Computational notebook: a minibinder for a bacterial pyrophosphokinase

The target is 2-amino-4-hydroxy-6-hydroxymethyldihydropteridine pyrophosphokinase from Desulfonauticus.

Target sequence: MEFSYQPSYLSLYIGLGSNLGKSILYLKNAKKRLCSLRFLIFVKESKIYWTEPQEKLNQPWFANQVLKFYVPAHIDPKNLLKFTSKIEQEMGRVRKEKYGPRTIDIDILIYGNKILNDSKLFLPHPKITKRAFVLIPLQEIEPNIKLFDQPIVFYLNQLDYKLLGKKIWQKNY

Starting binder, 80 residues: MDKDNLEYYNTDEGSLYLLKDHIDHPLRHIEKLYKSGISDEEFEKEVKKIMEIVAEFTPLFFRNFKAHKSGNYDDLEDVQ

A model of the two together, with the target as the first chain:
């Protein structure tokens, strides 16, 4: 009989996105607020990637980044969602004025091995395998990660995308 | 203690609880392995893996502790 150790912390992956104003500053501020949560342990971050908007050429490019944390295994991901949603709301208060896009999106992408299909939260993130702007930075910080038992390259090979430096073009993400 | 309340973990008491759990949790697993009747070879192998995991978290924990003490999160970098 063999006992595999399950650590008291889980790997947590958070996606950050911004397409308004000083996008890099908003990503840095979101990282700072997440790191200020004492129950999260910051591990590493991807470089920032720039994603062409699909809808209209007059929209700003998205700045995207993936962060890795450790989170205590006993913490409910829906409780973490309350904190990430509060950070989004506080950073995006001016968007309440209906004429501006959001300053920051904070997505919980992967929460250890948890699978959750709740009306408030889906884990892994439901679009994770379809978005090069998530998969590319995630592969950068976790080259050996498996999503649904497949490496990231398996999903990237199915996407219509182009990467040049830190710029990403993808159709239908 | 109220370990289901995330605001608790943003306190000094909650932070201490998380530190204790970082140490106590692997120790309890090692005790369970020993009592399982696992071979000496497999016990040593598993304990070495556990200690590597603990060693991985320890510098991350103290880097974050220093950041919380100073209130400065701009200096956080990836751990090698």
């Amino acid at each position: 009989m063999e006992f595999s150790y399950q650590p008291s912390y889980l790997s947590l992956y958070i996606g950050l996105g911004s397409n308004l104003g000083k996008s890099i500053l908003y990503l840095k501020n979101a990282k700072k607020r997440l790191c200020s949560l004492r129950f999260l342990i910051f591990v590493k971050e991807s470089k920032i990637y720039w994603t062409e908007p699909q809808e209209k050429l007059n929209q700003p490019w998205f700045a995207n980044q993936v962060l890795k944390f450790y989170v205590p295994a006993h913490i409910d991901p829906k409780n973490l969602l309350k904190f990430t949603s509060k950070i989004e709301q506080e950073m995006g208060r001016v968007r309440k004025e209906k004429y501006g896009p959001r300053t920051i999106d904070i997505d919980i992408l992967i929460y250890g091995n948890k699978i959750l299909n709740d009306s408030k939260l889906f884990l892994p993130h439901p679009k994770i395998t379809k978005r090069a702007f998530v998969l590319i930075p995630l592969q950068e910080i976790e080259p050996n990660i498996k999503l649904f038992d497949q490496p990231i390259v398996f999903y990237l090979n199915q996407l219509d995308y182009k990467l040049l430096g830190k710029k990403i073009w993808q159709k239908n993400y | 203690m109220d370990k289901d309340n995330l605001e608790y973990y943003n306190t000094d008491e909650g932070s201490l609880y998380l530190l204790k759990d970082h140490i106590d949790h692997p120790l309890r697993h090692i005790e369970k392995l020993y009592k399982s009747g696992i071979s000496d070879e497999e016990f040593e192998k598993e304990v070495k893996k556990i200690m590597e995991i603990v060693a991985e978290f320890t510098p991350l924990f103290f880097r974050n502790f220093k950041a919380h003490k100073s209130g400065n999160y701009d200096d956080l970098e990836d751990v090698q």

All structures and binding outcomes here are computed, not measured: they come from a model's own scoring of the interface.

Mutant 1. The substitutions were Thr11 to Glu and Leu76 to Asp, made on the starting design. The predicted binding outcome for the pair, with the running best as the point of comparison, was a loss. Leu76, in the binder's C-terminal loop, had lain against the target's Cys35 and Phe42, and its backbone had hydrogen-bonded to Lys31. Asp76 kept no steady contact. Thr11, in the loop after helix 1, had only grazed Arg38, and Glu11 did no more. A likely reason is that a charged side chain suits the greasy Cys35 and Phe42 surface poorly, though the two substitutions were not separated. The starting design remained the running best.

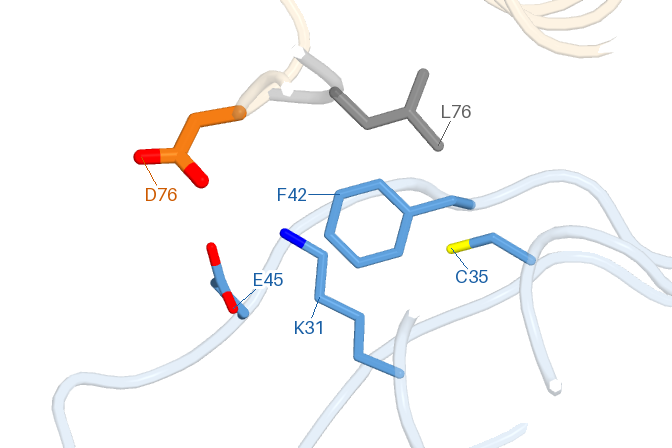
Leu76 to Asp, with the old side chain in gray, the new one in orange and the target's Lys31, Cys35, Phe42 and Glu45 in blue. Dashes in these pictures mark polar contacts in a single prediction; only those that persist from model to model count as bonds in the text.

Mutant 2. Re: Leu6 to Met and Asn10 to Arg on this binder, the pair was predicted to bind the target more loosely. Both positions are in helix 1. Met6 kept all of Leu6's contacts, with the target's Phe39, Ile75, Asn79 and Phe83. Position 10 changed more. Asn10 had hydrogen-bonded to Arg38 through its backbone and to Arg38's backbone through its side chain, while resting on Phe39. Arg10 gave all this up, leaned on Phe83 and sat near Lys86. Two positive charges close together repel, which may have contributed. Neither substitution was carried forward.

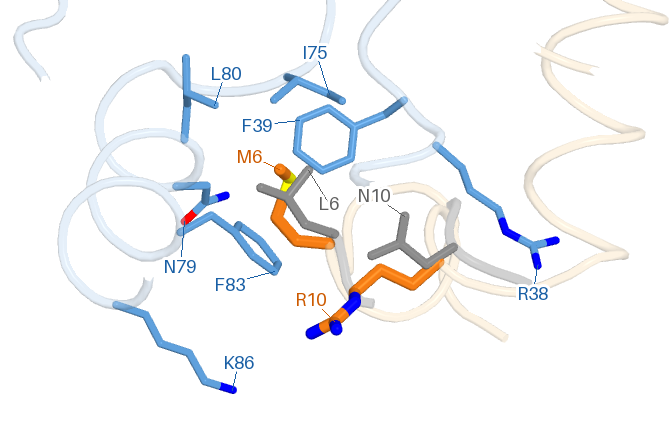
Leu6 to Met and Asn10 to Arg, beside the target's Arg38, Phe39, Ile75, Asn79, Leu80, Phe83 and Lys86.

Mutant 3. With Asp4 to Asn, the binder was predicted to hold the target just as firmly as the running best did. Asp4 sits in the N-terminal loop, where it had only brushed the target's Asn79. In the mutant, the backbone of Asn4 hydrogen-bonded to Asn79, while Leu60 in helix 3 lost its contact with Ile41. The small gain and small loss may have offset each other. The running best was unchanged.

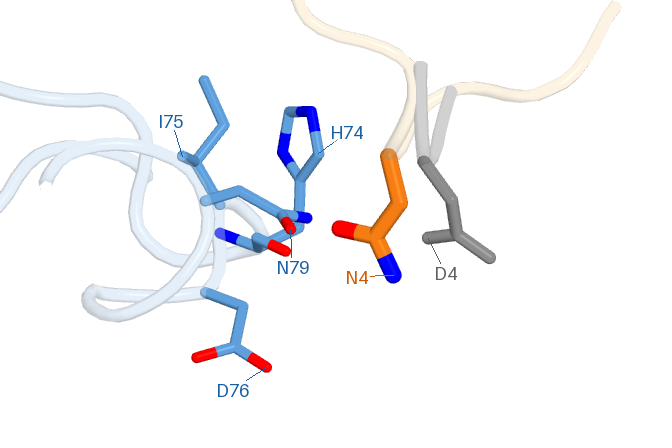
Asp4 to Asn, near the target's His74, Ile75, Asp76 and Asn79.

Mutant 4. The predicted binding outcome for Leu6 to Val and Leu33 to Gln, with the running best as the point of comparison, was a wash. In helix 1, the shorter Val6 still reached Phe39, Ile75, Asn79 and Phe83 on the target. In helix 2, Leu33 had rested on Phe3, and Gln33 replaced that greasy contact with a side-chain hydrogen bond to Phe3's backbone. His29 also gained a hydrogen bond to the backbone of Tyr5, while Leu60 lost Ile41. The polar bond may have made up for the lost greasy contact. Leu6 and Leu33 stayed in the running best.

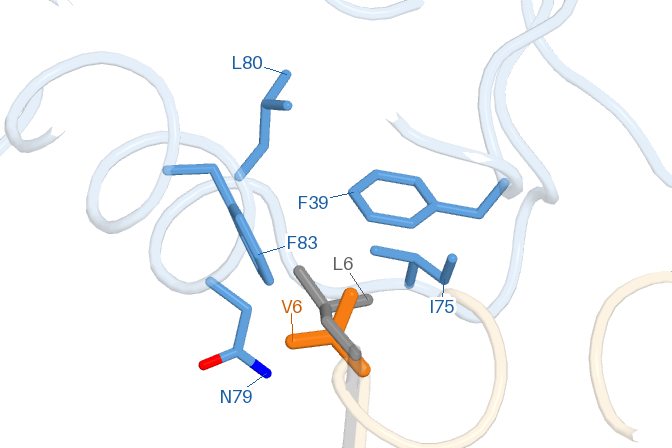
Leu6 to Val, with the target's Phe39, Ile75, Asn79, Leu80 and Phe83.

Mutant 5. Re: Pro26 to Ala on this binder, the mutant was predicted to bind the target more tightly. Pro26, in helix 2, had lain against the target's Tyr5. Ala26 kept that contact and added a backbone hydrogen bond to Tyr5. Proline has no backbone NH to give, whereas alanine does, which may explain the gain. Nearby, His25 exchanged its bond to Tyr5 for one to the backbone of Gln6, and the backbone of Lys3 gained a bond to His74. Ala26 was carried forward in the new running best.

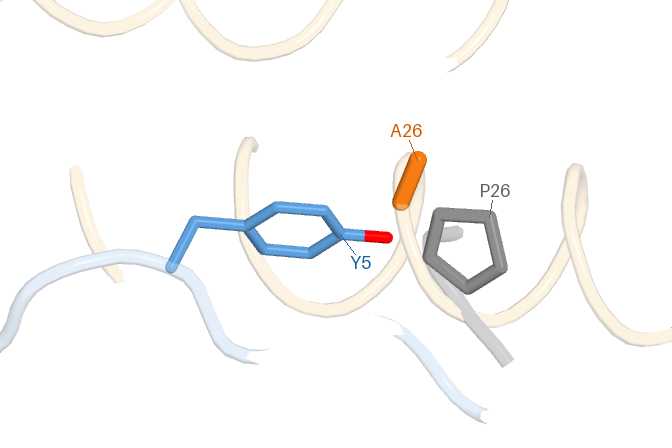
Pro26 to Ala, against the target's Tyr5.

Mutant 6. With Lys3 to His and Phe61 to Met, the binder was predicted to hold the target less firmly. In the N-terminal loop, His3 still rested on the target's His74 but lost the backbone hydrogen bond that Lys3 had made there. In helix 3, Phe61 had only skimmed Ile41, while Met61 lay against both Tyr9 and Ile41. Asn64 moved its side-chain hydrogen bond from the backbone of Phe42 to that of Leu40. The lost bond at His74 may have mattered, but the pair cannot be untangled. The running best kept Lys3 and Phe61.

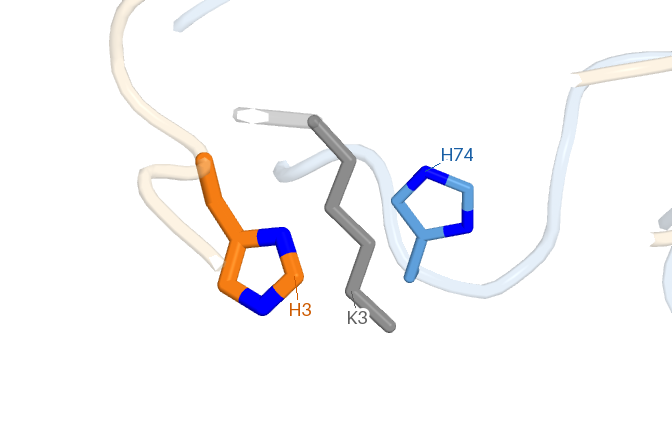
Lys3 to His, with the old binder laid onto the new pose, beside the target's His74.

Mutant 7. The predicted binding outcome for Asn10 to Asp and Glu77 to Gln, with the running best as the point of comparison, was a wash. In the running best, Asn10 held Arg38 by a backbone hydrogen bond. Asp10 instead used its side chain to bond to Arg38's backbone, and it rested on Phe39. Glu77, in the C-terminal loop, had grazed Lys31 and Glu45, and Gln77 had no steady contact. One hydrogen bond replaced another at position 10, which may be why little changed. Neither substitution was kept.

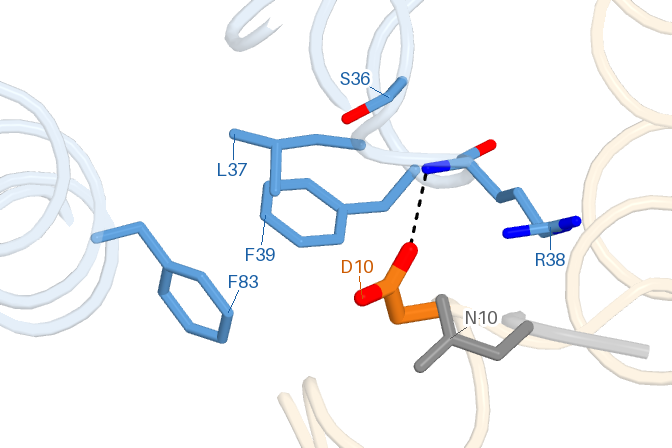
Asn10 to Asp, near the target's Ser36, Leu37, Arg38, Phe39 and Phe83.

Mutant 8. Re: Asn10 to Gln and His68 to Asn on this binder, the pair was predicted to bind the target more tightly. Gln10 kept the backbone hydrogen bond to Arg38. Its side chain also bonded to the backbones of Ser36 and Arg38 and lay against Leu37 and Arg38. Near the end of helix 3, His68 had rested on Ser36 and Arg38, while Asn68 kept Arg38 and hydrogen-bonded to the backbone of Cys35. Both new side chains are polar and uncharged, which probably suits this stretch of exposed target backbone. The credit cannot be divided between them, and both were carried forward.

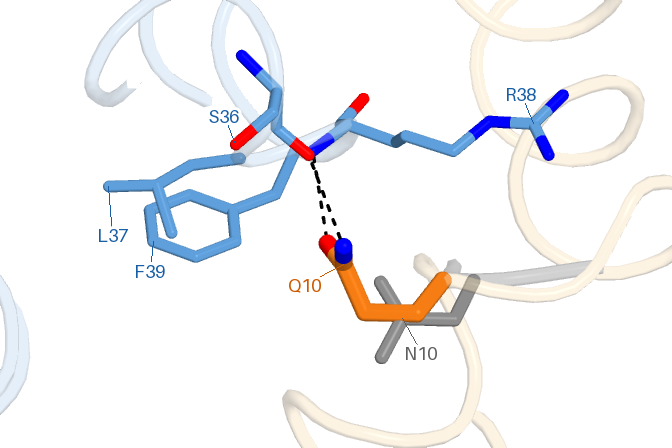
Asn10 to Gln, with the target's Ser36, Leu37, Arg38 and Phe39.

Mutant 9. With Ser15 to Asp, the binder was predicted to hold the target less firmly. Ser15, in helix 2, had merely touched the target's Arg38, and Asp15 formed a salt bridge with it. That should look favorable, so the local contacts do not explain the loss. Elsewhere, His22 lost Tyr9, and Leu60 moved from Val43 to Ile41. Ser15 stayed in the running best.

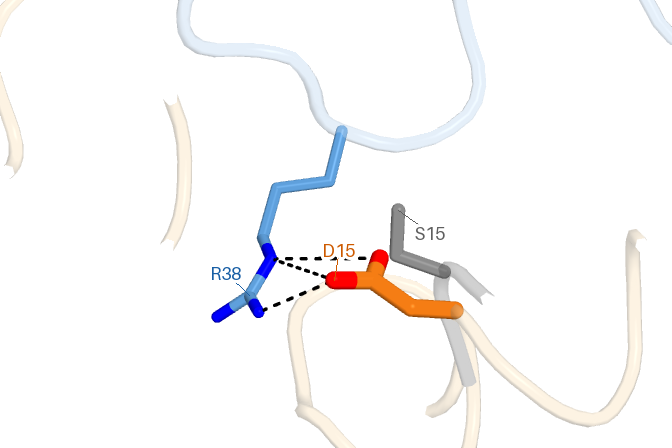
Ser15 to Asp, beside the target's Arg38.

Mutant 10. The predicted binding outcome for Glu46 to Lys and Glu77 to Asp, with the running best as the point of comparison, was a wash. Neither glutamate had a steady contact beforehand. Lys46, in helix 3, lay against the target's Phe3 and hydrogen-bonded to its backbone. Asp77 made a salt bridge with Lys31 but sat near Glu45, which is also negative. That repulsion may have canceled some of the benefit. The running best was left alone.

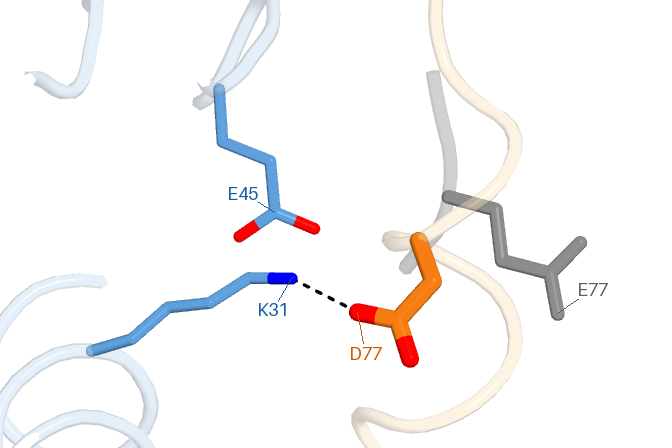
Glu77 to Asp, between the target's Lys31 and Glu45.

Mutant 11. Re: Asn68 to Leu on this binder, the mutant was predicted to bind the target far more loosely. Leu68 rested on Ser36 and Arg38 but lost Asn68's hydrogen bond to the backbone of Cys35. Leucine's side chain cannot form hydrogen bonds, which is a probable part of the cause. Asn64 also lost its bond to Phe42's backbone, and Leu76 came away from Phe42. Asn68 was retained.

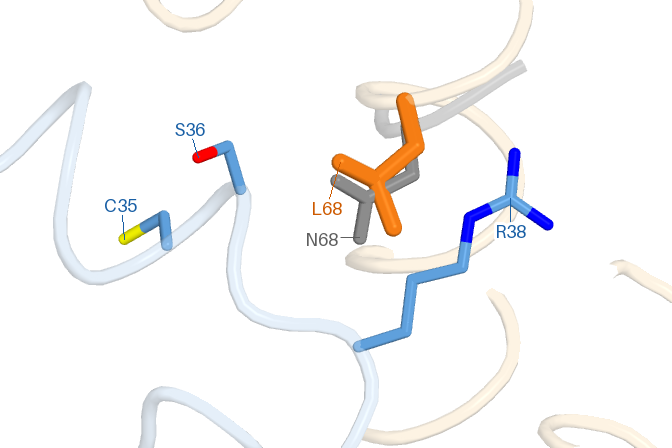
Asn68 to Leu, near the target's Cys35, Ser36 and Arg38.

Mutant 12. With Leu60 to Ala, the binder was predicted to hold the target just as firmly. Leu60, in helix 3, had lain against Val43 and Tyr70. The much smaller Ala60 only skimmed Ile41, Phe42 and Tyr70. The thinner contact carried no predicted cost, perhaps because neighboring side chains already cover this patch. Leu60 remained in the running best.

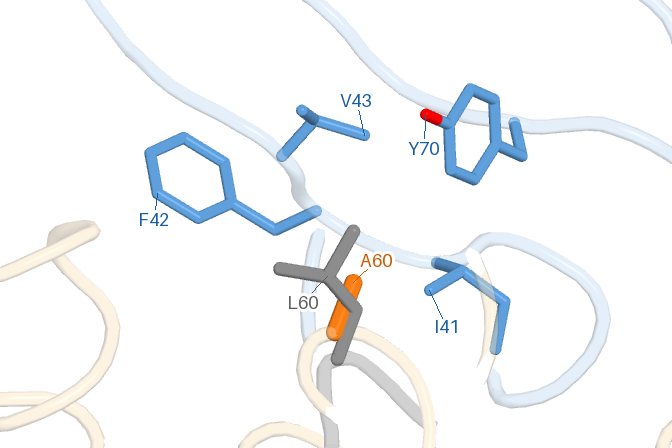
Leu60 to Ala, with the target's Ile41, Phe42, Val43 and Tyr70.

Mutant 13. The predicted binding outcome for Leu18 to Tyr and Asn64 to Asp, with the running best as the point of comparison, was a large loss. Leu18, in helix 2, had rested on the target's Phe39 and Pro72. Asn64, in helix 3, had lain against Ile41 and Phe42 and hydrogen-bonded to Phe42's backbone. The model could not place the mutant reliably, so its new contacts cannot be read and the blame cannot be assigned. Both original residues stayed.

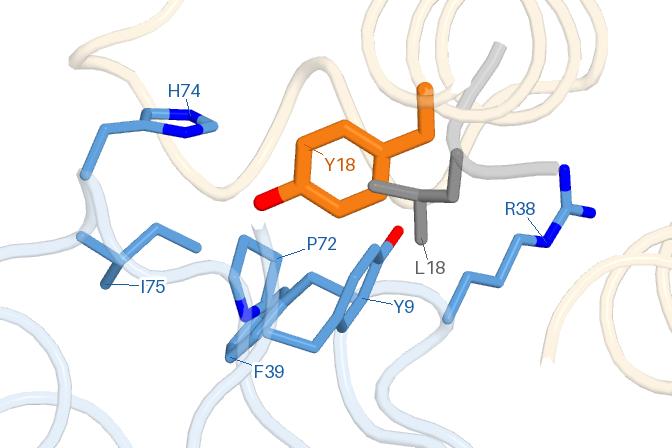
Leu18 to Tyr, around the target's Tyr9, Arg38, Phe39, Pro72, His74 and Ile75.

Mutant 14. Re: Leu33 to Tyr and Asn64 to Leu on this binder, the pair was predicted to bind the target far more loosely. Leu33 had rested on Phe3, and Asn64 had held Ile41 and Phe42 as before. Again the model settled on no trustworthy arrangement. Leu64 could not have replaced the side-chain hydrogen bond to Phe42's backbone, a possible factor, but the two substitutions were not tested apart. The running best was unchanged.

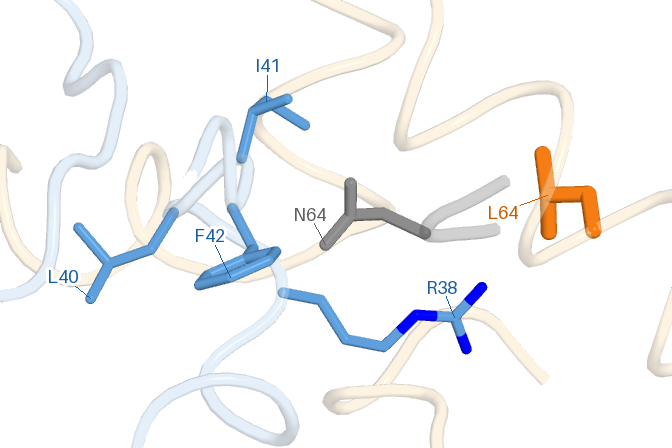
Asn64 to Leu, laid onto the earlier design's pose, with the target's Arg38, Leu40, Ile41 and Phe42.

Mutant 15. With Arg63 to Phe and Asn68 to Leu, the binder was predicted to hold the target much less firmly. Leu68 still leaned on Arg38 but again lacked the hydrogen bond to Cys35's backbone. Arg63, also in helix 3, had only grazed Phe42 and Val43, and Phe63 found no steady contact. Since Asn68 to Leu alone had already brought a large predicted loss, it probably accounts for much of this one. Any share due to Phe63 is unknown. Neither substitution was carried forward.

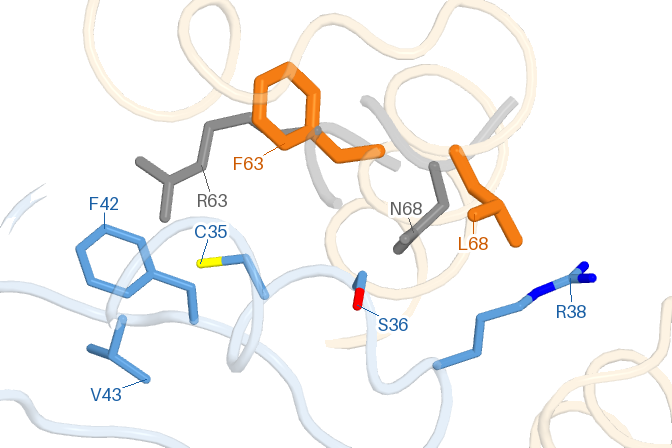
Asn68 to Leu and Arg63 to Phe, near the target's Cys35, Ser36, Arg38, Phe42 and Val43.

Mutant 16. The predicted binding outcome for Asn64 to Tyr, with the running best as the point of comparison, was a large loss. Tyr64 was not short of partners: it hydrogen-bonded to the backbones of Cys35 and Leu37 and lay against Cys35, Leu37, Arg38 and Leu40. However, it gave up Ile41 and Phe42, and Asn68 lost its bond to Cys35's backbone. The bulkier ring may have displaced a well-fitted polar pair. Asn64 stayed.

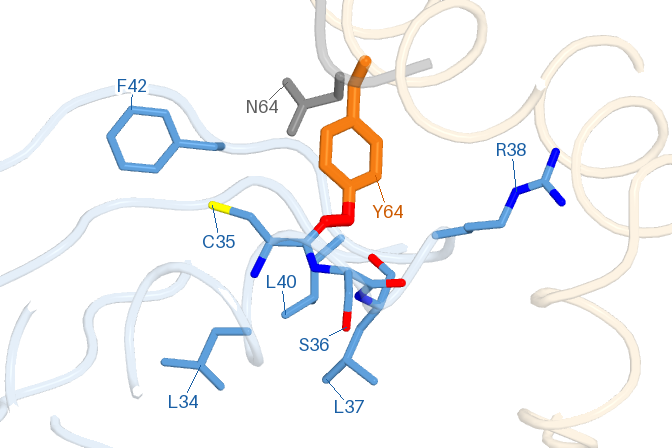
Asn64 to Tyr, among the target's Leu34, Cys35, Ser36, Leu37, Arg38, Leu40 and Phe42.

Mutant 17. Re: Leu33 to Phe and Arg63 to Tyr on this binder, the pair was predicted to bind the target just like the running best. Phe33 moved from the target's Phe3 to Tyr5, exchanging one greasy contact for another. Tyr63 lost Arg63's light touch on Phe42 and Val43. Asn68 also lost its hydrogen bond to Cys35's backbone, yet no net cost was predicted, and the contacts do not show why. The running best stood.

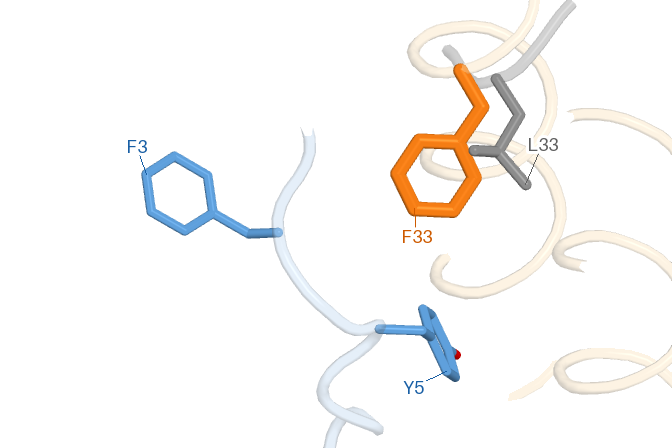
Leu33 to Phe, with the target's Phe3 and Tyr5.

The overall best was therefore the design from mutant 8, carrying Asn10 to Gln, Pro26 to Ala and His68 to Asn. It was predicted to bind far better than the starting design.

Final binder: MDKDNLEYYQTDEGSLYLLKDHIDHALRHIEKLYKSGISDEEFEKEVKKIMEIVAEFTPLFFRNFKANKSGNYDDLEDVQ

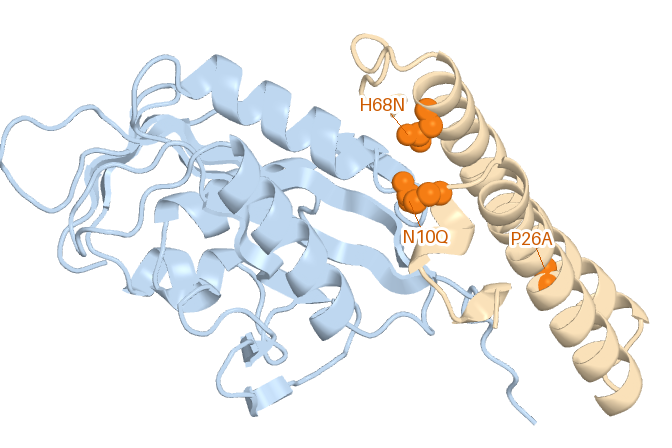
The whole final complex, with the target in pale blue, the binder in pale orange and the side chains that differ from the start as orange spheres.

What this target wants from a binder, as far as these predictions go, is polar side chains along its Cys35 to Phe42 stretch. They favor Asn at position 68, where Leu brought a large loss both alone and in a pair. They also favor Asn at 64, where Tyr alone failed badly and Asp and Leu did so in pairs. At position 10, Gln came with a gain, Asp with a wash and Arg with a loss, always alongside another substitution, so the preference for a neutral polar residue there is tentative.

Around Tyr5, the predictions favor Ala over Pro at position 26. Greasy residues suit position 6, facing Phe39, Ile75 and Phe83, and position 76, facing Cys35 and Phe42. Val was tolerated at 6, while Asp at 76 belonged to a losing pair. Position 33 accepted Gln or Phe in pairs, and position 60 accepted Ala alone.

The things to avoid are greasy or bulky replacements for Asn64 and Asn68, and the assumption that more contacts mean tighter binding. Asp15 gained a salt bridge with Arg38 and was still predicted to bind worse.